# A minibinder against a Streptomyces YbjN domain-containing protein

Alanine-rich helical surfaces pose a chemical problem: they offer little to hydrogen-bond with and few large side chains to grip. The site on this YbjN domain-containing protein from Streptomyces combined such a surface with acidic residues on either side. Every structure and outcome described here came from prediction, and none from experiment.

Target sequence: MPGSDLPSPDGLALSGQWQRLVSTWVARRDLPLEADAGSVSVRFDHPEARRKITLAFTTARKELLLVLITDDRYLTENQIALAAAAANAWNVERLAPMLSVCNLGGAGPAYLSGIRTLPLACALSRPAFHAMADRWLEEARELFTWCHREFRL

Starting binder, 69 residues: GSSRLLKLAAIILRISSTFNFSEDEFDEVFDELFEAVKKQRPDDISDEEIKSFIKDFLESLLEYRKRRR

Predicted complex (target, then binder):
């Protein structure tokens, strides 16, 4: 009973399956996995800068799977207006992932964050989820390459 | 520090998702954005800080668009 496209646990709602789906995807990609209670993340090289990109998977309000994308760097105060301009330009022109400038808990240093969401009520096969995750990884690379090239961020 | 400026960024980005303007329109867009942000600003940000932030934000967008076009 492999996890194929046939009716199986892979066709169940993400709310009970997403951590296993992410872990399986990461294993197939041979990427280093970091897991906490409630979140799973992976890190990979920025295509052009000497830093990493992180995809973090978590949930919100028991309703959404969040895919949070960061590029492992903090912004100086002098860069926040520039980063806001980058976020505006990206969101108008590319639509997704949504780019924002934020900090953790309203107090830490600022960083750029890309955001993708899926309803936890979605039912996806393993191959469908893996195809979407591959796309999110490519979107993350494109987003931060664009930020680097166009805004020197 | 950064929290004040992040609140300002959030306000600007929420006011409009589209800042499509030419260099000739800069002053008009600046004034409109300044007035809109003042209505919602956190208490600890001065008018001069708001103006400086908006100027940097809009100049960055103009510079980006000049390179593309």
């Amino acid at each position: 009973m492999p996890g194929s496209d046939l009716p199986s646990p892979d066709g169940l709602a993400l709310s009970g399956q997403w951590q296993r789906l992410v872990s399986t995807w990461v294993a197939r990609r041979d990427l280093p996995l970091e897991a906490d209670a409630g979140s799973v993340s992976v890190r990979f090289d920025h295509p052009e800068a000497r830093r990493k990109i992180t995809l973090a998977f978590t949930t919100a309000r028991k309703e959404l799977l969040l895919v949070l994308i960061t590029d492992d760097r903090y912004l100086t105060e002098n860069q926040i207006a520039l980063a806001a301009a980058a976020a505006n330009a990206w969101n108008v022109e590319r639509l997704a992932p949504m780019l924002s400038v934020c900090n953790l808990g309203g107090a830490g240093p600022a960083y750029l964050s890309g955001i993708r969401t899926l309803p936890l009520a979605c039912a996806l096969s393993r191959p469908a989820f893996h195809a979407m995750a591959d796309r999110w990884l490519e979107e993350a690379r494109e987003l931060f390459t664009w930020c680097h090239r166009e805004f020197r961020l | 520090g950064s929290s004040r400026l992040l609140k300002l960024a959030a306000i600007i980005l929420r006011i409009s998702s589209t800042f499509n303007f030419s260099e000739d329109e800069f002053d008009e867009v600046f004034d409109e954005l300044f007035e809109a942000v003042k209505k919602q600003r956190p208490d600890d940000i001065s008018d001069e800080e708001i103006k400086s932030f908006i100027k940097d934000f809009l100049e960055s967008l103009l510079e980006y668009r000049k390179r593309r076009r």

Helix 1 of the binder lay against target E77, I80 and the V101–A110 segment. A binder loop met target N88, and helix 3 ran across target A81, A84 and A85 toward E93 and E150. Each candidate was compared with the parent sequence, meaning the best design up to that point. All substitutions were in the binder.

## Helix 1 and neighbouring contacts

The first candidate, carrying L8A, was predicted to bind far worse than the parent sequence. Neither leucine nor alanine made steady contact with the target here, so the contacts did not explain the loss. The leucine may have supported the binder's own fold.

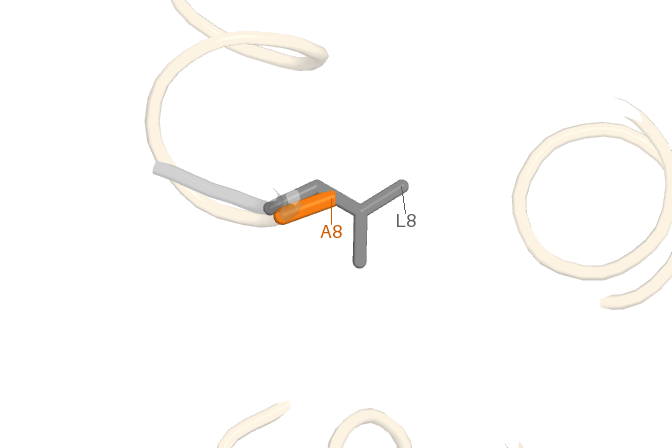
L8A, with no target residue close enough to draw; close-ups show the old side chain in gray, the new in orange and target residues in blue. These views use one predicted model apiece and draw its polar contacts as dashes; a bond that most other predictions lack is treated as absent in the text.

Against the target, the S3T+A9R+L13A variant performed far worse in the prediction, and no reliable binding pose emerged. Binder S3 had hydrogen-bonded to the backbone of target G106, A9 had grazed target I80 and A84, and L13 had rested on target N88. Crowding by arginine or lost leucine packing could each have contributed.

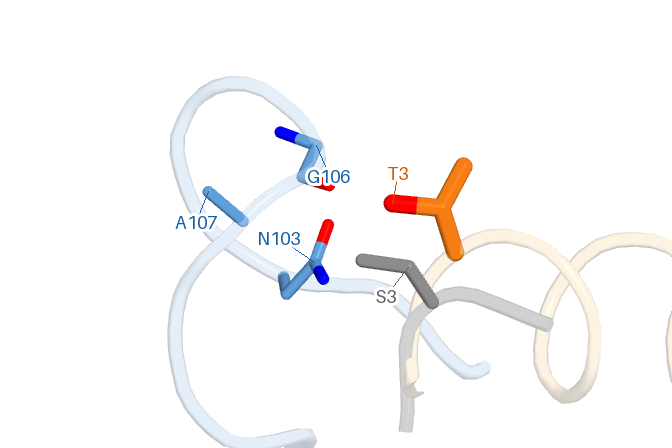
S3T, overlaid on the parent's pose, with target N103, G106 and A107.

With S3K, the binder was expected to hold the target about as firmly. Lysine gave up the hydrogen bond to target G106 and only brushed that residue, while binder S2 gained packing against target E77 and L13 against A87. The bond appeared dispensable or easily offset. The parent sequence was retained.

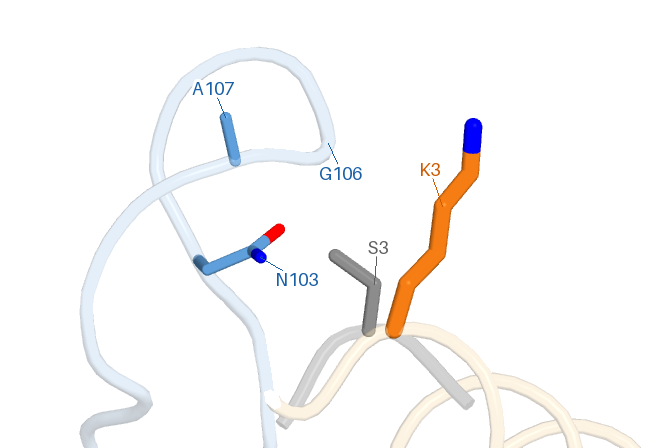
S3K with target N103, G106 and A107.

For L13Y+F19L+L61D, predicted affinity fell steeply, and the complex could not be modelled with confidence. Binder L13 and F19 had both lain near target N88, and L61 had covered target A85. Aspartate would put a charge against a methyl group, a plausible cost that could not be separated from the other substitutions.

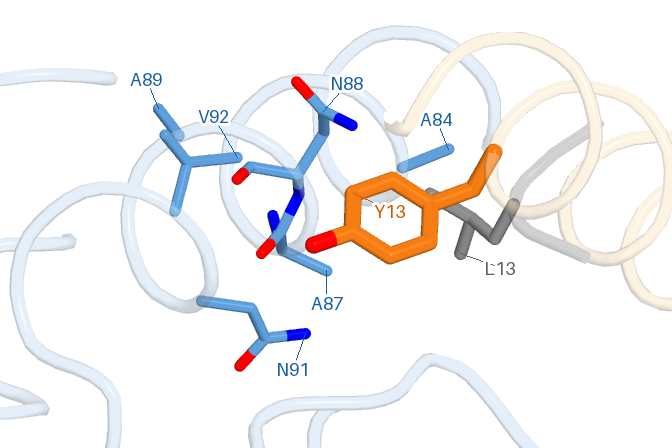
L13Y, overlaid on the parent's pose, with target residues including A84, A87 and N88.

The candidate carrying S2P+S3A+L61V underperformed the parent sequence in predicted binding. Proline, which has no backbone NH to donate, lost the hydrogen bond from binder position 2 to target E77. A3 only skimmed target N103 and G106, while V61 still touched target A85. New contacts from binder L13 to target A87 and from S16 to N88 evidently did not compensate.

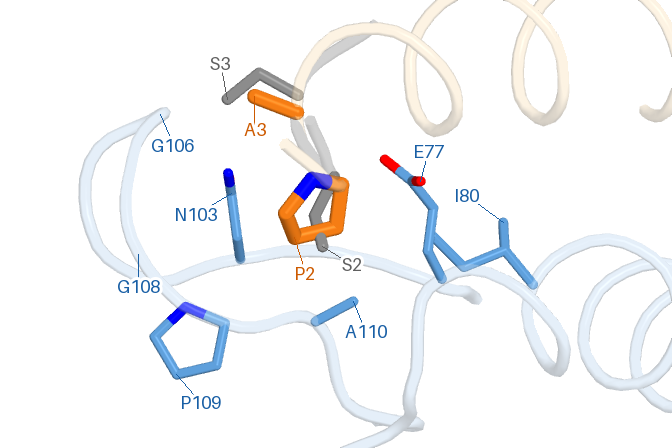
S2P and S3A with target residues including E77, I80, N103 and G106.

## Helix 3 over the alanine patch

The T18Q+F57L+R68K variant performed far worse against the target in the model. Binder F57 had spanned target A84, A85 and N88, whereas leucine reached only A85. Q18 settled against target V92, and K68 remained as marginal to target E93 as arginine had been. Reduced coverage at position 57 was a likely cause, though it was not isolated.

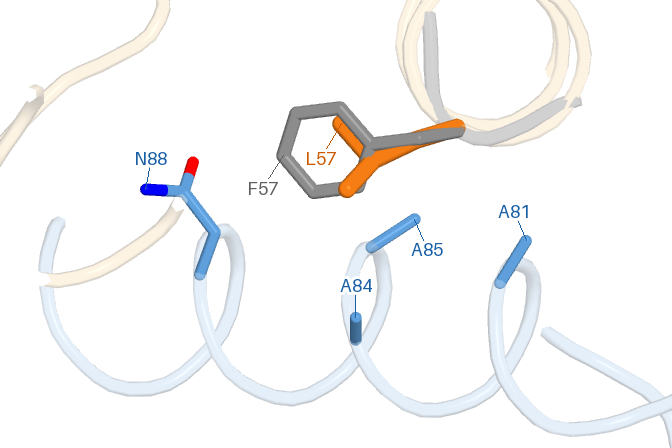
F57L with target A81, A84, A85 and N88.

With F57V alone, the predicted hold on the target was much weaker. Valine touched target A81 and A85 but missed A84 and N88. Binder S3 also lost its bond to target G106, while L13 gained target A87. The result suggested that these short target side chains needed a broad partner such as a phenyl ring.

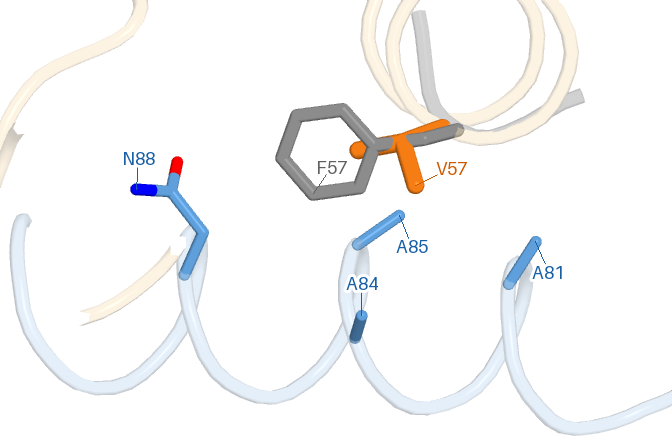
F57V with target A81, A84, A85 and N88.

## The loop and the helix 1 face

For S16G, computed affinity improved. Serine and glycine both made only glancing contact with target N88. Binder L13 gained target A87 and S3 lost its bond to G106, but both shifts had also accompanied F57V, so they did not explain the gain. Glycine may have allowed a more comfortable turn out of helix 1. This candidate became the parent sequence.

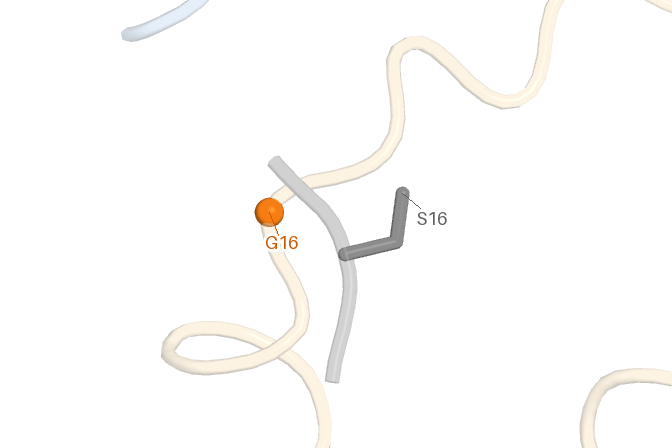
S16G, with no target residue close enough to draw.

The candidate carrying L6R was predicted to fall far short of its new parent. Binder L6 had nestled among target I80, V101, C102, N103 and A110. Arginine instead formed a salt bridge with target E77, hydrogen-bonded to the N103 and G108 backbones, and lay against L104 and P109. Helix 1 appeared to shift: binder A9 and A10 met target L104, L5 left I80, and L13 traded A87 and N88 for A84. The added polar contacts apparently could not replace a well-seated leucine.

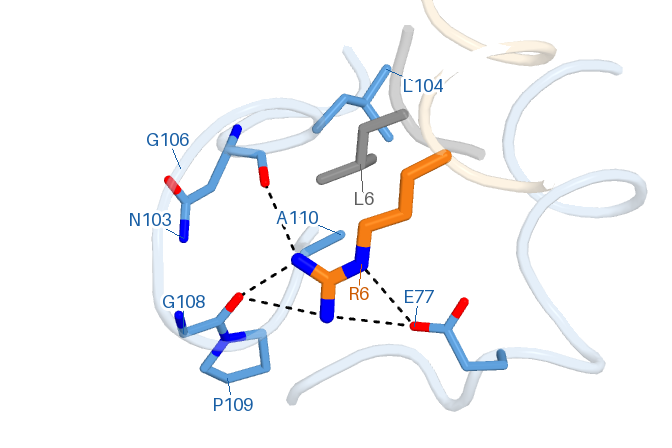
L6R with target residues including E77, N103, L104, G108 and P109.

Against the target, L6I+F19H+F53Y fared far worse in the prediction and gave no dependable pose. Binder L6 had filled its largely nonpolar niche, F19 had leaned on target N88, and F53 had covered target I80 and A81. Altered branching at the first position or added polarity at the other two might have spoiled the fit.

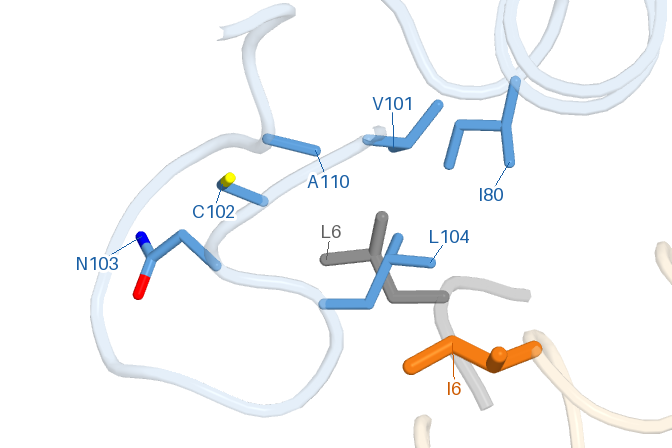
L6I with target residues including I80, V101, C102, N103 and A110.

## Helix 3 toward the acidic end

With L13I+F57Y+R68K, the modelled binder held the target much less firmly. I13 lost the contacts leucine had made with target A87 and N88. Y57 kept target A84 and A85 and hydrogen-bonded to N88, while K68 gained a salt bridge with target E150. Again, new polar contacts did not ensure a gain, although the fault could not be assigned to one substitution.

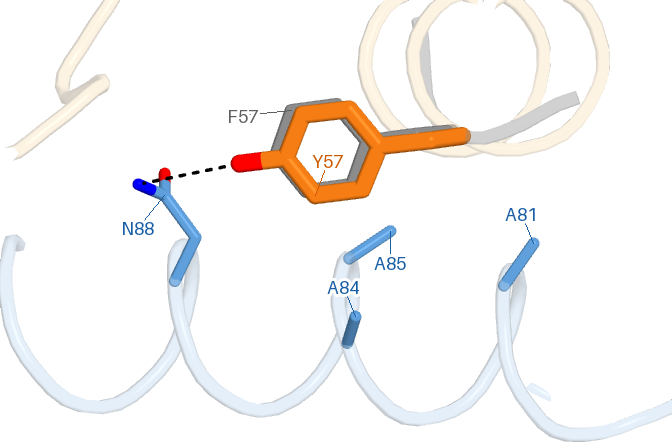
F57Y with target A81, A84, A85 and N88.

For G1H+S3N+Y64L, expected affinity dropped sharply, with no trustworthy pose. Binder G1 and S3 had been peripheral, but Y64 had sat among target A89, E93, W146, E150 and F151 and hydrogen-bonded to E93. Leucine lacks both the ring and the hydroxyl, making Y64L the leading suspect.

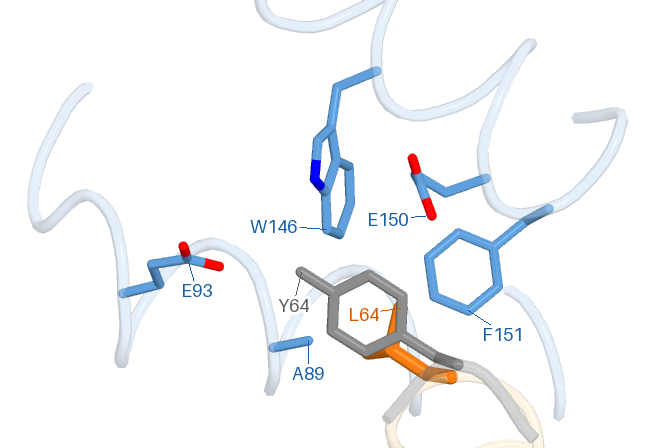
Y64L with target A89, E93, W146, E150 and F151.

The candidate carrying S60H+L61M+R68K outperformed the parent sequence in predicted binding. Binder S60 had hardly reached the target, whereas histidine lay against target A81 and L82. M61 preserved the contact with target A85. K68 formed a salt bridge with target E150, and binder R65 gained one with E93. Wider coverage and charge pairing may both have helped, but R68K had also appeared in two much poorer candidates. All three substitutions were carried forward together.

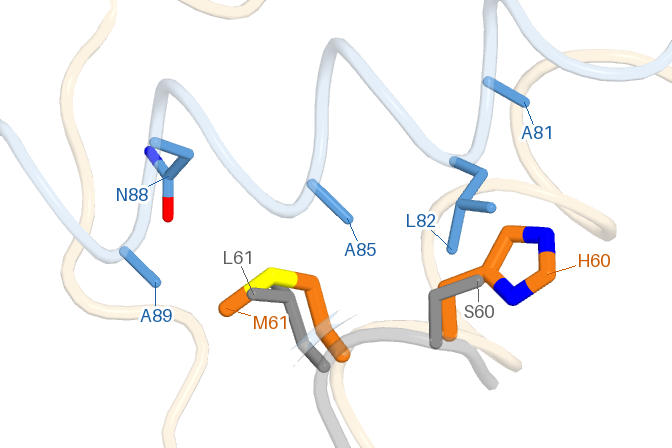
S60H and L61M with target A81, L82, A85, N88 and A89.

## Along the target helix from E77 to N88

The L13H variant performed worse against the target in the model. Histidine left target A87 and N88 for M98, while binder M61 picked up N88. The flatter, more polar ring seemed to suit this spot less well than leucine.

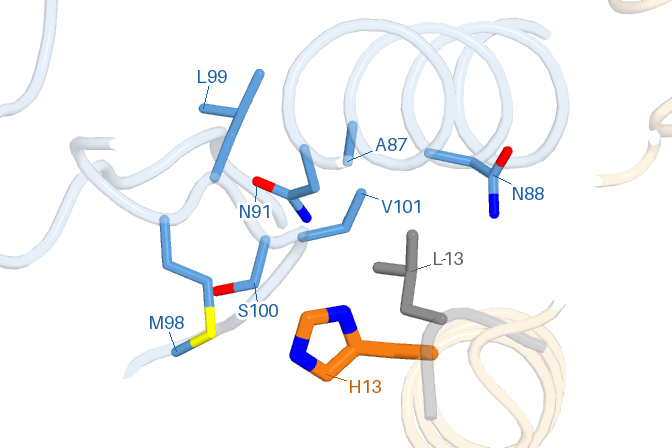
L13H with target residues including A87, N88 and M98.

With L5E+F53L+Y64E, the binder was expected to hold the target far less firmly, and its placement was uncertain. Binder L5 had lain against target E77 and I80, F53 against I80 and A81, and Y64 beside E93 and E150. The substitutions removed two aromatic rings and put negative charge near target glutamates at both ends, any of which could have hurt.

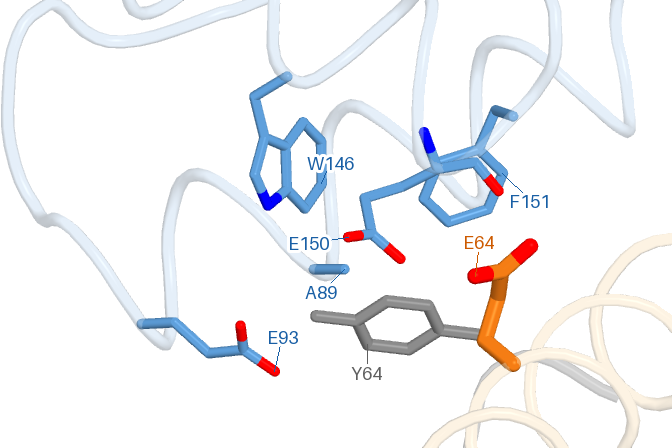
Y64E, overlaid on the parent's pose, with target A89, E93, W146, E150 and F151.

For F53M, predicted affinity declined greatly, and no convincing pose remained. Methionine is also nonpolar, so the contact with target I80 and A81 probably depended on the size and rigid shape of phenylalanine. The ring may also have braced the binder's helices.

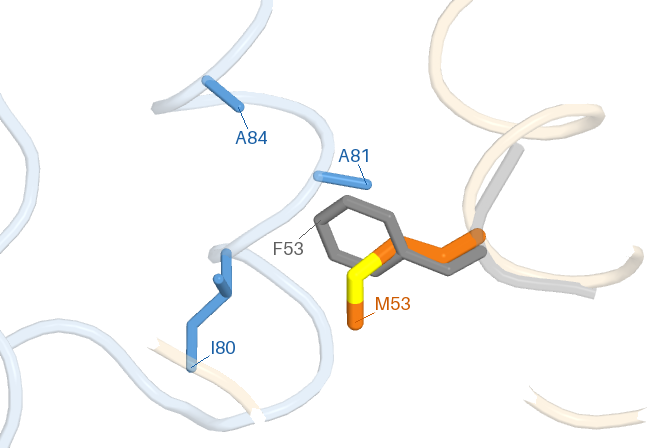
F53M, overlaid on the parent's pose, with target I80, A81 and A84.

The candidate carrying S17R+F57E+K68L was predicted to bind far worse than the parent sequence and could not be placed reliably. Binder S17 had made a backbone hydrogen bond to target N88, F57 had covered the alanine patch, and K68 had paired with target E150. A carboxylate over alanines and a forfeited salt bridge were both plausible costs.

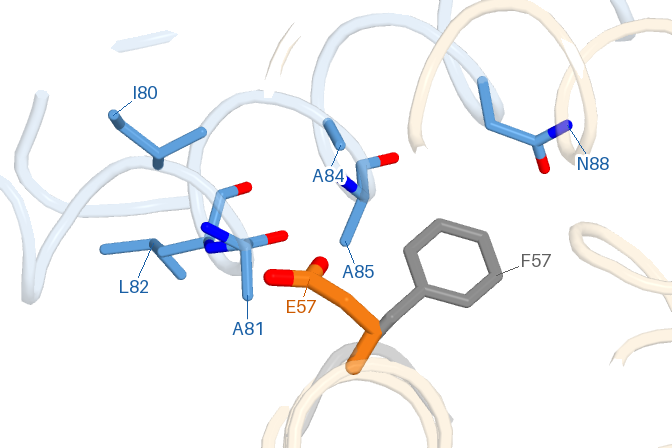
F57E, overlaid on the parent's pose, with target residues including A84, A85 and N88.

Against the target, L5E alone performed worse in the prediction. Glutamate still touched target E77 and I80, as leucine had, but brought a like charge close to E77, which probably caused repulsion. The loss was smaller than with L5E+F53L+Y64E, implicating the other substitutions in that candidate.

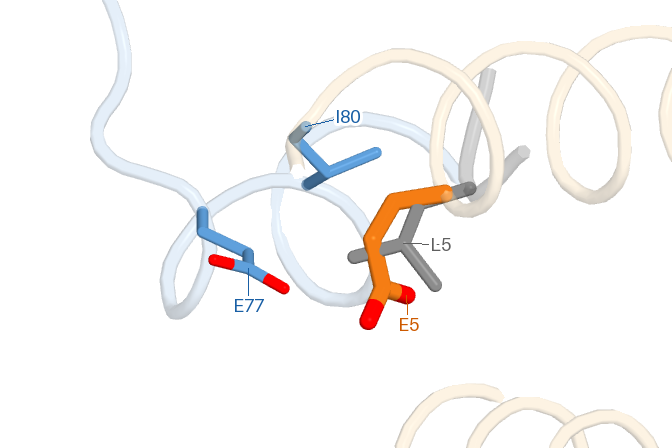
L5E with target E77 and I80.

With F53V, the computed hold on the target was far weaker, and the pose was unresolved. Valine was probably too short to cover target I80 and A81 as the ring had, consistent with the need for shape that F53M suggested.

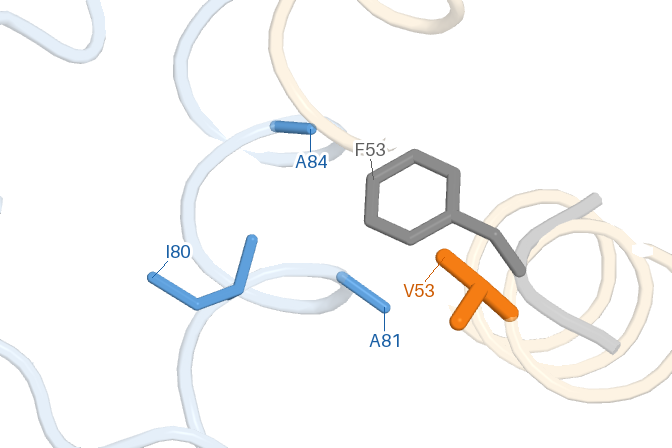
F53V, overlaid on the parent's pose, with target I80, A81 and A84.

## The complete interface

The best design combined S16G+S60H+L61M+R68K. It was predicted to bind far better than the starting binder, with a confidently modelled interface.

Final sequence: GSSRLLKLAAIILRIGSTFNFSEDEFDEVFDELFEAVKKQRPDDISDEEIKSFIKDFLEHMLEYRKRKR

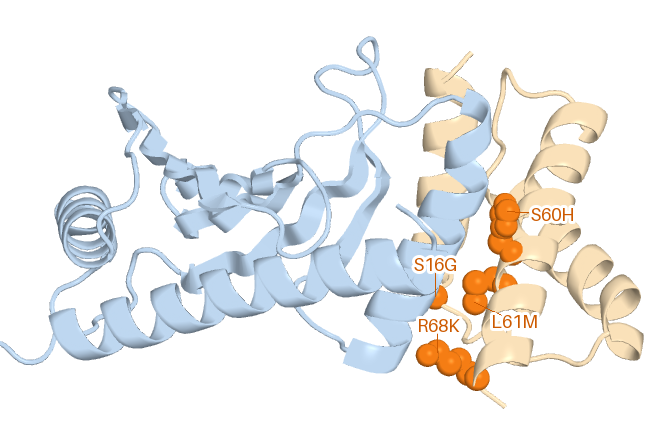
The final complex, with the target in pale blue, the binder in pale orange and side chains that differ from the start as orange spheres.

The predictions favored broad, closely fitted packing along the target helix. Binder F53 covered target I80 and A81, and F57 covered A84, A85 and N88; smaller nonpolar side chains were poor replacements. Leucine suited binder position 5 beside target I80, position 6 near V101, and position 13 against A87 and N88. L8 mattered without a steady target contact, and glycine was preferred to serine at position 16.

At the acidic end, the favored design placed binder Y64 against target W146 and F151, hydrogen-bonded to E93, with R65 pairing with E93 and both R67 and K68 with E150. H60 and M61 covered target A81, L82 and A85, although their support, like that for K68, came only as a group. The predictions argued against shrinking the aromatic residues, placing acids beside target glutamates, and trading fitted nonpolar packing for extra polar contacts.